# Substitution by substitution: a minibinder for alkylmercury lyase

A cysteine sits in a loop at the heart of this binding site, flanked in the chain by a serine and an arginine. It belongs to our target, an alkylmercury lyase from Streptomycetaceae.

The target sequence: MRITVLTVPECPNAPLALERITAALAGRTPKVELVEVHDQEQAAEHGMTGSPTILLDGVDLFPPAGAAASVSCRLYRDADGTVAGAPSVAALREAFTGAGRAETRAPANCSPP

The starting binder, 68 residues forming two helices joined by a loop: NEDEKGLTPKQLREVRKQKRIFRREYKEYEKMLKENKSEKEARRGLAFEKKRQKRSLKYMYRKLKANQ

Backbone model:
Amino acid sequence: MRITVLTVPECPNAPLALERITAALAGRTPKVELVEVHDQEQAAEHGMTGSPTILLDGVDLFPPAGAAASVSCRLYRDADGTVAGAPSVAALREAFTGAGRAETRAPANCSPP
Amino acid sequence: NEDEKGLTPKQLREVRKQKRIFRREYKEYEKMLKENKSEKEARRGLAFEKKRQKRSLKYMYRKLKANQ
């Protein structure tokens, strides 16, 4: 299990993402790596859809609908409407569990209340 | 523009396309920040994004010139 955080240089939201990832792992110690992306070509090669992007074994845990590769700053909206530079700990925890179970069809993507 | 000296017409078209994309993304990011963050937080986020766009363009210029 490998977690990759794709970020642009000096991204202020990368530390937030790493902090929340650590909390969501709840003592598990998979490989976590930070990869800096410098241009659109590298974003396409790494699958970055804004900074930060979070991959589990190369798969985007929070794929934006129809998004192209991007080096721009990215914001995440939680279920309660809160906007932040990284997914919530709860969202990350759910995604780590769902991915480990071969993606049991995370239902929140299609029909939030 | 000193950075654009020596670029071919094709390379200049790529740079201009990237600048248009960055301008559009900046406006959308600005809208999201102003609708969802305090004025102080939005100002900080926009300042970083402008700096990031400038850095990204400088990297693009250097890469294009190194291949000449």

Every structure and binding effect here is a model's best guess, computed and never measured. Each variant makes one substitution in the template, meaning the best binder so far, and is compared with it.

## Asparagine 36 to isoleucine

The binder's Asn36, on the first helix, hydrogen-bonds to the target's Arg77 and rests against its Val83. What does a purely hydrophobic side chain do here?

The variant ranks lower, and the model cannot place it on the target with confidence. Isoleucine's side chain cannot hydrogen-bond, which may matter, but an uncertain structure offers no firm explanation.

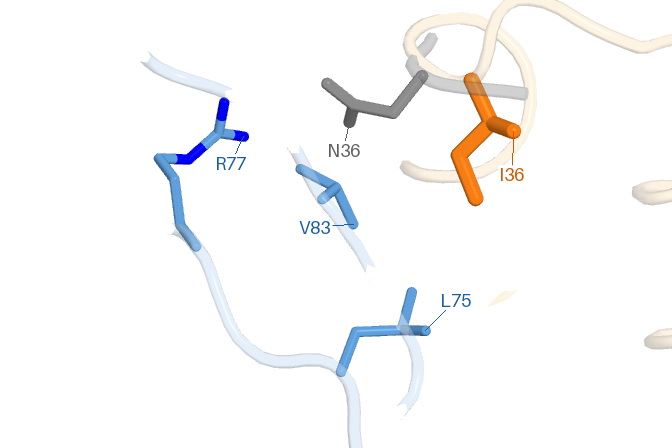
Asparagine 36 to isoleucine, laid onto the earlier pose near the target's Leu75, Arg77 and Val83, with the old side chain gray, the new one orange and target residues blue. Here and below, any dashes link polar atoms that lie close in one sampled model; only those that persist from model to model count as bonds in the text.

## Glutamate 49 to glutamine

On the second helix, Glu49 touches the target's Cys73 and hydrogen-bonds to its backbone. What happens if the shape stays and the charge goes?

Computed binding goes up, and this variant becomes the template. Gln49 keeps both interactions and also meets the target's Ser72. Elsewhere, the first helix gains contact with the target's Gln40 and Arg74, while Arg55 loses a salt bridge to its Glu10. A neutral amide is probably easier to bury against this loop than a carboxylate.

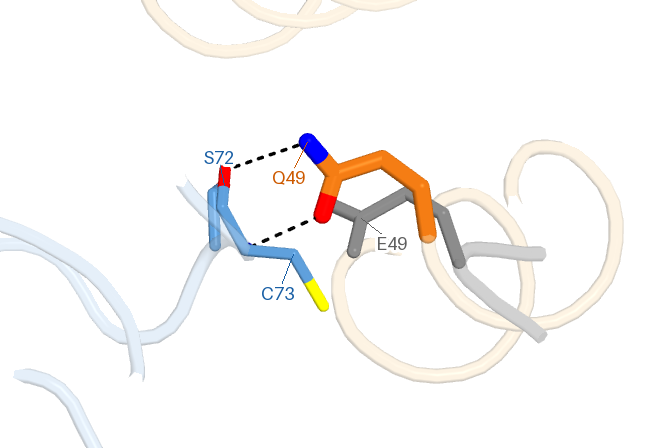
Glutamate 49 to glutamine, beside the target's Ser72 and Cys73.

## Leucine 33 to glutamate

The binder's Leu33, on the first helix, lies against the target's Leu75. How does an acid fare in its place?

It ranks far lower, with no reliable bound arrangement. Presumably a charge is a poor partner for the target's oily leucine.

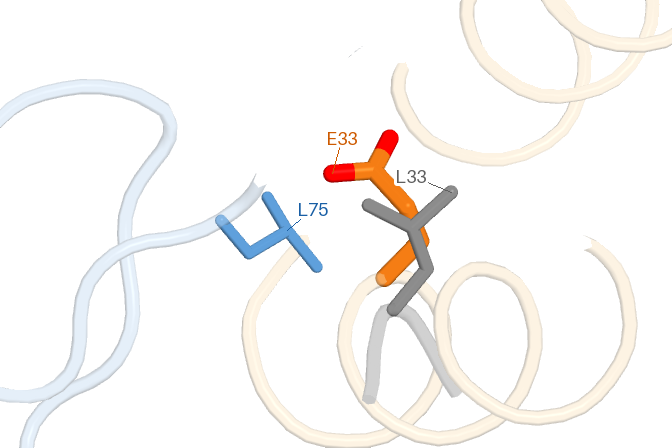
Leucine 33 to glutamate, near the target's Leu75.

## Phenylalanine 48 to tyrosine

Phe48, on the second helix, nestles among the target's Val8, Glu10, Cys11, Pro12 and Cys73. What does adding a hydroxyl do?

The modelled interface deteriorates. Tyr48 retains only the target's Pro12 and Cys73, suggesting that the polar tip keeps the ring from settling into this largely nonpolar patch.

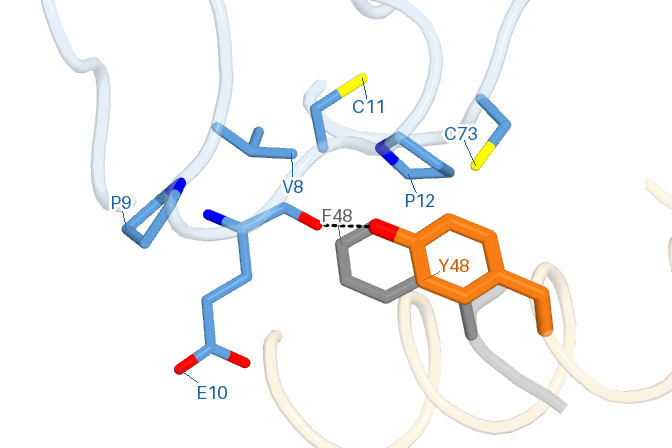
Phenylalanine 48 to tyrosine, with the target's Val8 through Pro12 and Cys73.

## Lysine 37 to phenylalanine

In the template, the binder's loop residue Lys37 only grazes the target's Val83 and Ala84. Does an aromatic ring change anything?

The substitution is predicted to be beneficial and is carried forward. Phe37 lies against the target's Leu75 and Val83. A hydrophobic surface likely prefers an uncharged neighbor, so shedding lysine may count for more than gaining this particular ring.

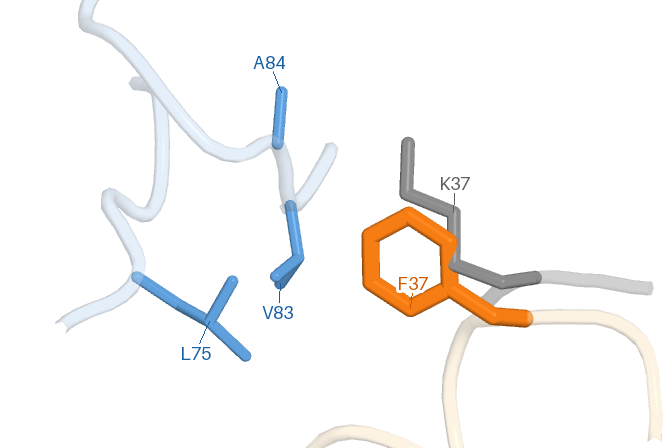
Lysine 37 to phenylalanine, by the target's Leu75, Val83 and Ala84.

## Methionine 32 to arginine

Met32, on the first helix, touches the same pair, the target's Leu75 and Val83. How does a long, positive side chain compare?

This variant is predicted to bind worse. Arg32 still reaches the target's Leu75 but loses its Val83. The new charge may sit badly beside a hydrophobic patch and the target's own Arg77.

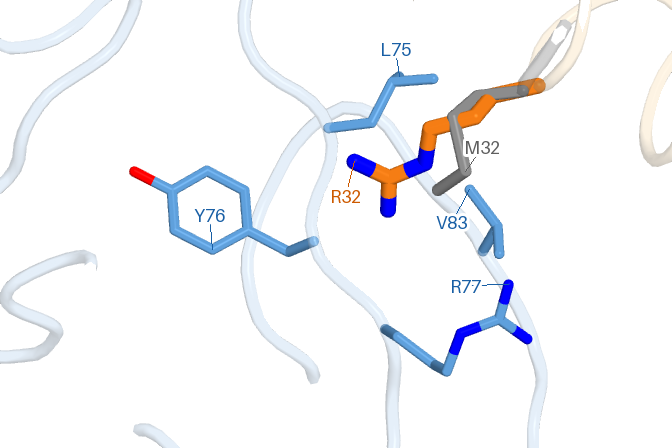
Methionine 32 to arginine, with the target's Leu75, Tyr76, Arg77 and Val83.

## Arginine 52 to asparagine

In the template, Arg52 on the second helix contacts just the target's Val8. What follows from a much shorter, neutral side chain?

Computed binding rises sharply, giving a new template. Asn52 keeps that contact and hydrogen-bonds to the backbone of the target's Val71. One turn along, the binder's Arg55 now meets the target's Pro9 and His38, bonding to the latter's backbone. A compact amide seems to satisfy the target's backbone while letting the helix settle in.

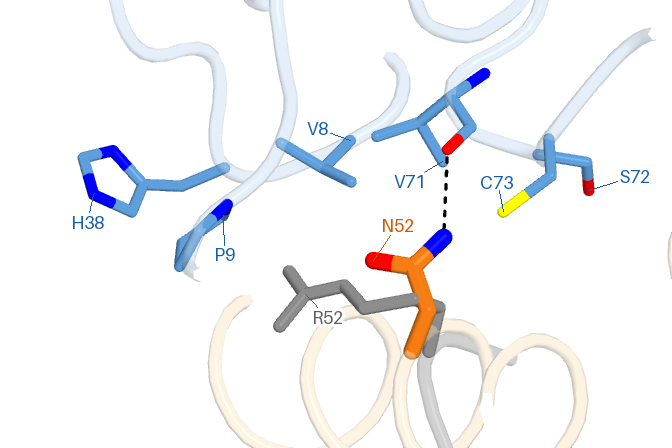
Arginine 52 to asparagine, among the target's Val8, Pro9, His38 and Val71.

## Asparagine 52 to methionine

Asn52 now pairs contact with the target's Val8 with a bond to its Val71 backbone. What if the side chain is flexible and hydrophobic?

The variant ranks far lower, so asparagine stays. Met52 touches the target's Val8, but the hydrogen bond is gone, as is the one from the binder's Arg55 to the target's His38. Like the arginine before it, methionine is probably too long to fit as asparagine does, and it lacks the amide.

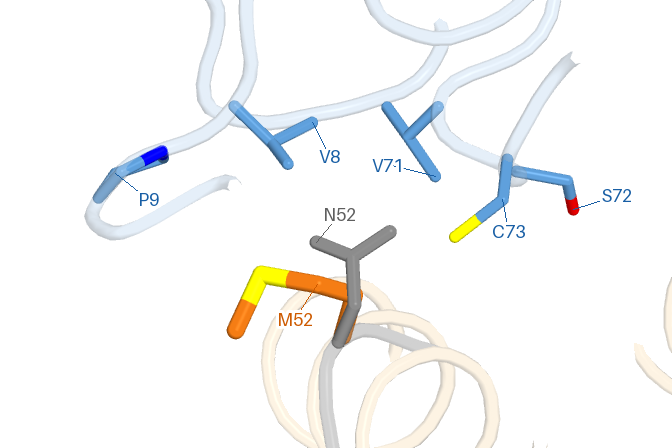
Asparagine 52 to methionine, near the target's Val8, Pro9 and Val71.

## Tyrosine 59 to histidine

Farther along the second helix, Tyr59 leans on the target's His38 and Asp39 and hydrogen-bonds to its Gln42. What difference does a smaller ring make?

Computed binding hardly moves, and the template keeps tyrosine. His59 holds the same neighbors but bonds to the target's Asp39 instead of its Gln42. Either polar ring apparently serves.

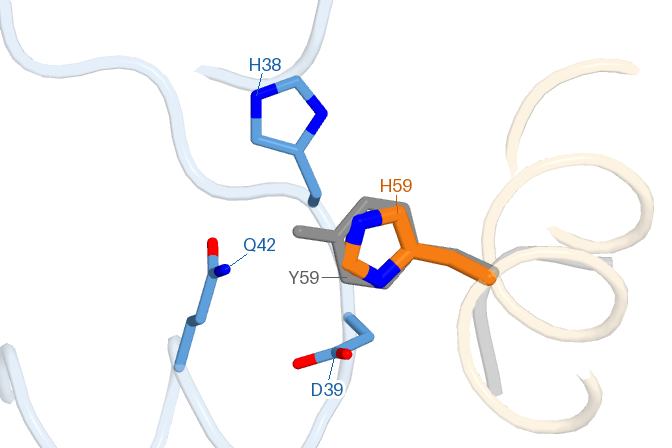
Tyrosine 59 to histidine, beside the target's His38, Asp39 and Gln42.

## Serine 56 to glutamate

The binder's Ser56, also on the second helix, hydrogen-bonds to the backbone of the target's His38. How does a longer, acidic residue behave?

It is predicted to be deleterious. Glu56 touches the target's Asp39 and Val71 but loses the backbone bond, and neighboring Arg55 lets go of the target's His38. Extra bulk and repulsion between the acids are both plausible causes.

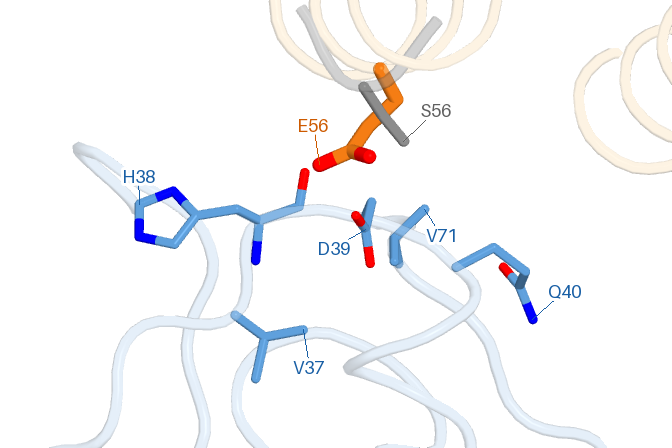
Serine 56 to glutamate, with the target's His38, Asp39, Gln40 and Val71.

## Methionine 32 to glutamine

In the current template, Met32 rests against the target's Val83. What about a polar but uncharged replacement?

The ranking is about level, and methionine stays. Gln32 trades that contact for a hydrogen bond to the target's Arg77. Polarity seems acceptable here, which points to charge or size as arginine's problem.

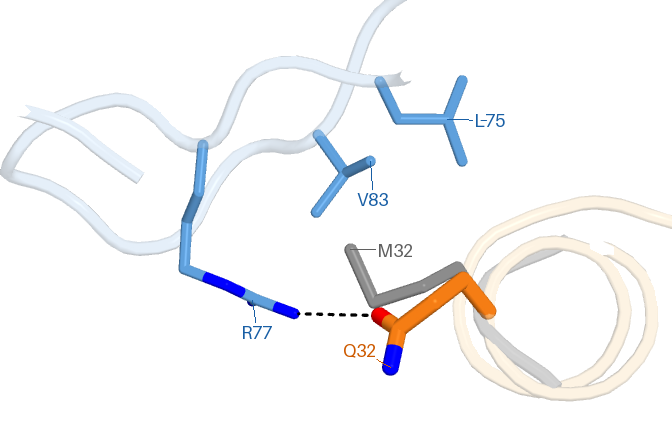
Methionine 32 to glutamine, near the target's Leu75, Arg77 and Val83.

## Phenylalanine 37 to valine

The binder's Phe37 covers the target's Leu75 and Val83. What happens when it shrinks to a small, branched side chain?

The change is predicted to be neutral and is not adopted. Val37 merely brushes the target's Val83, while the binder's Asn36 regains a bond to the target's Arg77. The ring's contacts appear dispensable.

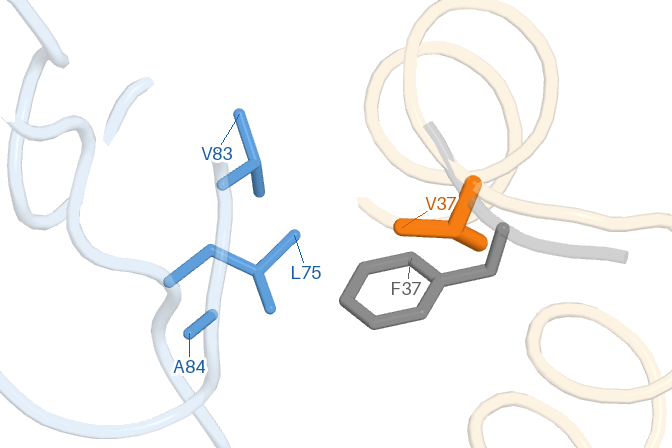
Phenylalanine 37 to valine, by the target's Leu75, Val83 and Ala84.

## Tyrosine 29 to tryptophan

Tyr29, on the first helix, lies along the target's Cys73, Arg74 and Leu75. What does a larger ring system do?

Computed binding goes down. Trp29 touches the same residues, but the binder's Leu33 loses the target's Leu75, and Met32 shifts onto that leucine from the target's Val83. The bulkier ring may be displacing its neighbors.

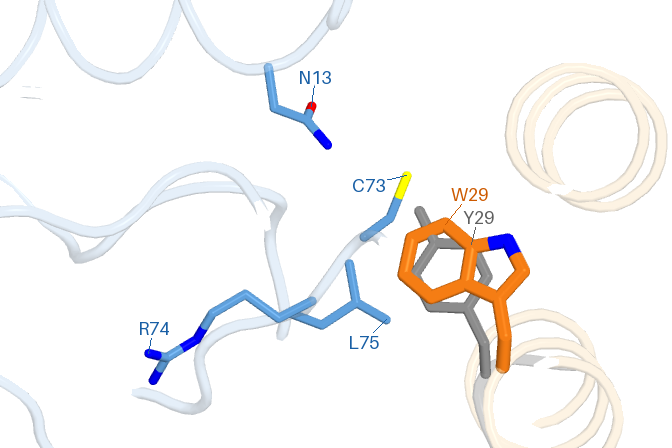
Tyrosine 29 to tryptophan, with the target's Asn13, Cys73, Arg74 and Leu75.

## Tyrosine 61 to lysine

Tyr61, late in the second helix, makes no consistent contact with the target. Does a positive charge there register?

The variant ranks about the same, leaving the template unchanged. Lys61 finds no lasting partner either, as expected for a position outside the interface.

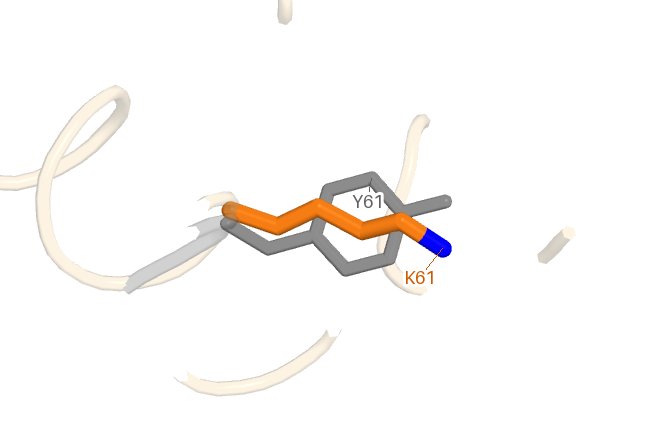
Tyrosine 61 to lysine, with no target residue close enough to draw.

## Phenylalanine 37 to methionine

Back in the binder's loop, Phe37 spans the target's Leu75 and Val83. How does a flexible hydrophobic chain compare?

The modelled interface is about as good, and phenylalanine remains. Met37 keeps only the target's Val83, again suggesting that reaching its Leu75 from here is optional.

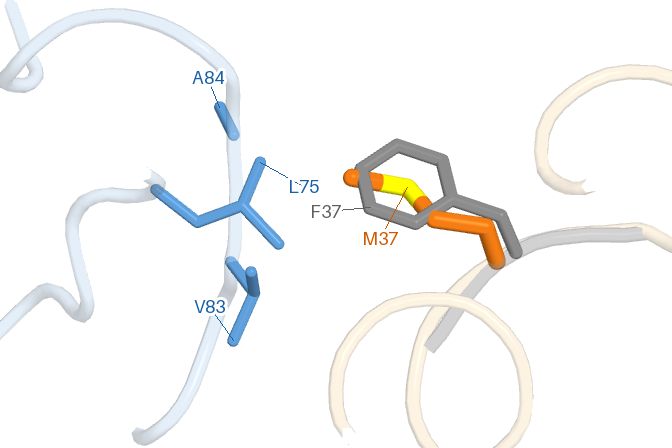
Phenylalanine 37 to methionine, near the target's Leu75, Val83 and Ala84.

## Glutamine 49 to tryptophan

The binder's Gln49 sits against the target's Ser72 and Cys73, bonded to the cysteine's backbone. What does a large aromatic make of this spot?

The variant is predicted to bind far worse. Trp49 reaches further, adding the target's Val8 and Cys11, but forfeits the hydrogen bond. The binder's Leu33 and Phe37 both lose the target's Leu75, and Tyr29 loses its Arg74. The ring probably props the binder out of position, so touching more residues locally is no guarantee of a better fit.

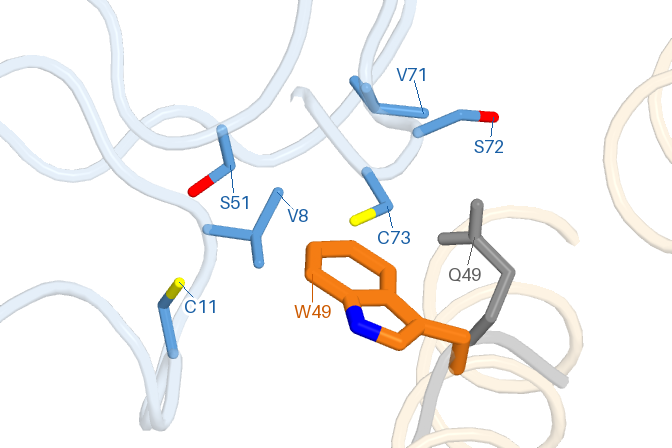
Glutamine 49 to tryptophan, among the target's Val8, Cys11, Ser72 and Cys73.

## Phenylalanine 37 to leucine

Phe37 still rests on the target's Leu75 and Val83. What does a midsized aliphatic side chain bring?

Computed binding holds steady, and so does the template. Leu37 only skims the target's Val83, further evidence that close packing is inessential here.

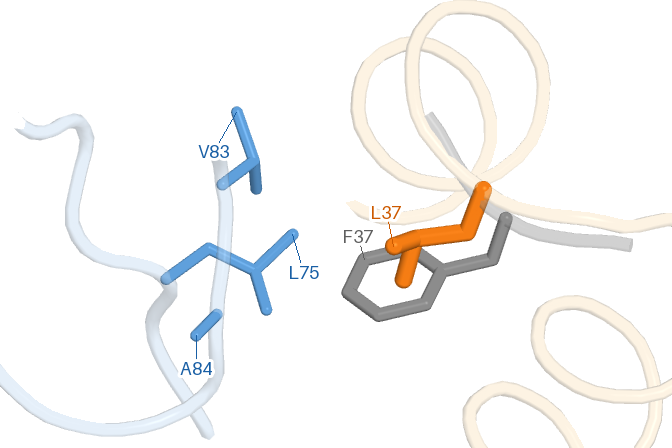
Phenylalanine 37 to leucine, beside the target's Leu75, Val83 and Ala84.

## Phenylalanine 37 to tyrosine

What if the binder's Phe37, against the target's Leu75 and Val83, keeps its ring and gains a hydroxyl?

This is predicted to be neutral and is not carried forward. Tyr37 makes glancing contact with the target's Leu75, Val83, Ala84 and Gly85. Unlike position 48, this spot seems open enough for a hydroxyl.

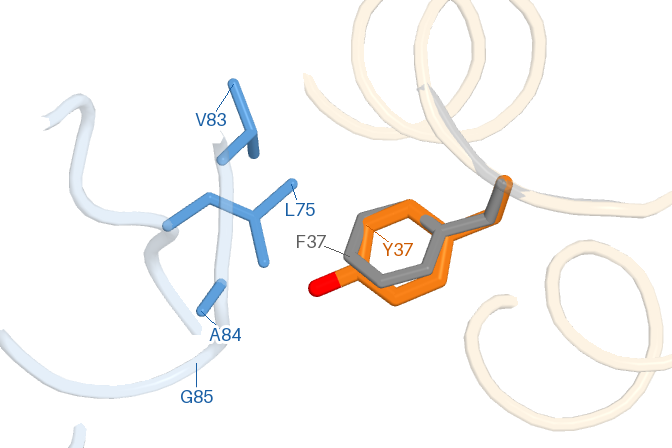
Phenylalanine 37 to tyrosine, with the target's Leu75, Val83, Ala84 and Gly85.

## The resulting design

The best design combines glutamate 49 to glutamine, lysine 37 to phenylalanine and arginine 52 to asparagine. It ranks far higher than the start, and its interface is predicted with confidence.

Its sequence: NEDEKGLTPKQLREVRKQKRIFRREYKEYEKMLKENFSEKEARRGLAFQKKNQKRSLKYMYRKLKANQ

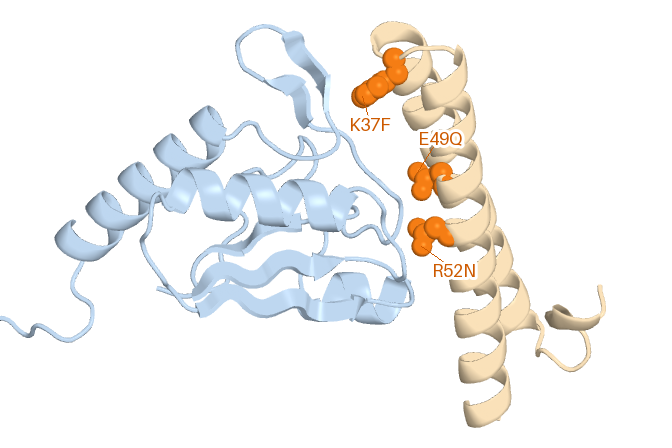
The final complex, with the target pale blue, the binder pale orange and the side chains that differ from the start as orange spheres.

## What this target wants

The predictions favor modest, neutral polar side chains that hydrogen-bond to the target's backbone. The binder's Gln49 does this at Cys73, Asn52 at Val71 and Ser56 at His38. Bulkier or charged alternatives at these positions all rank lower.

They also favor well-fitted hydrophobic contacts: the binder's Phe48 beside the target's Val8, Cys11 and Pro12, and its Tyr29 and Leu33 against the target's Leu75. Avoid a hydroxyl at 48, tryptophan at 29, an acid at 33 and isoleucine in place of Asn36.

The edges are more forgiving. Binder position 37 accepts every uncharged residue tried, 32 takes methionine or glutamine but fares worse with arginine, and 59 takes tyrosine or histidine. The modelled interface also includes the binder's Phe22 against the target's Val71, hydrogen bonds from Glu25 to the target's Ser70 and Ser72, and salt bridges from Lys51 to the target's Glu10 and from Lys63 to its Asp39 and Glu41, though no variant tests these. Overall, the predictions favor pairing charges at the rim and keeping them away from the target's hydrophobic patch around Leu75 and Val83.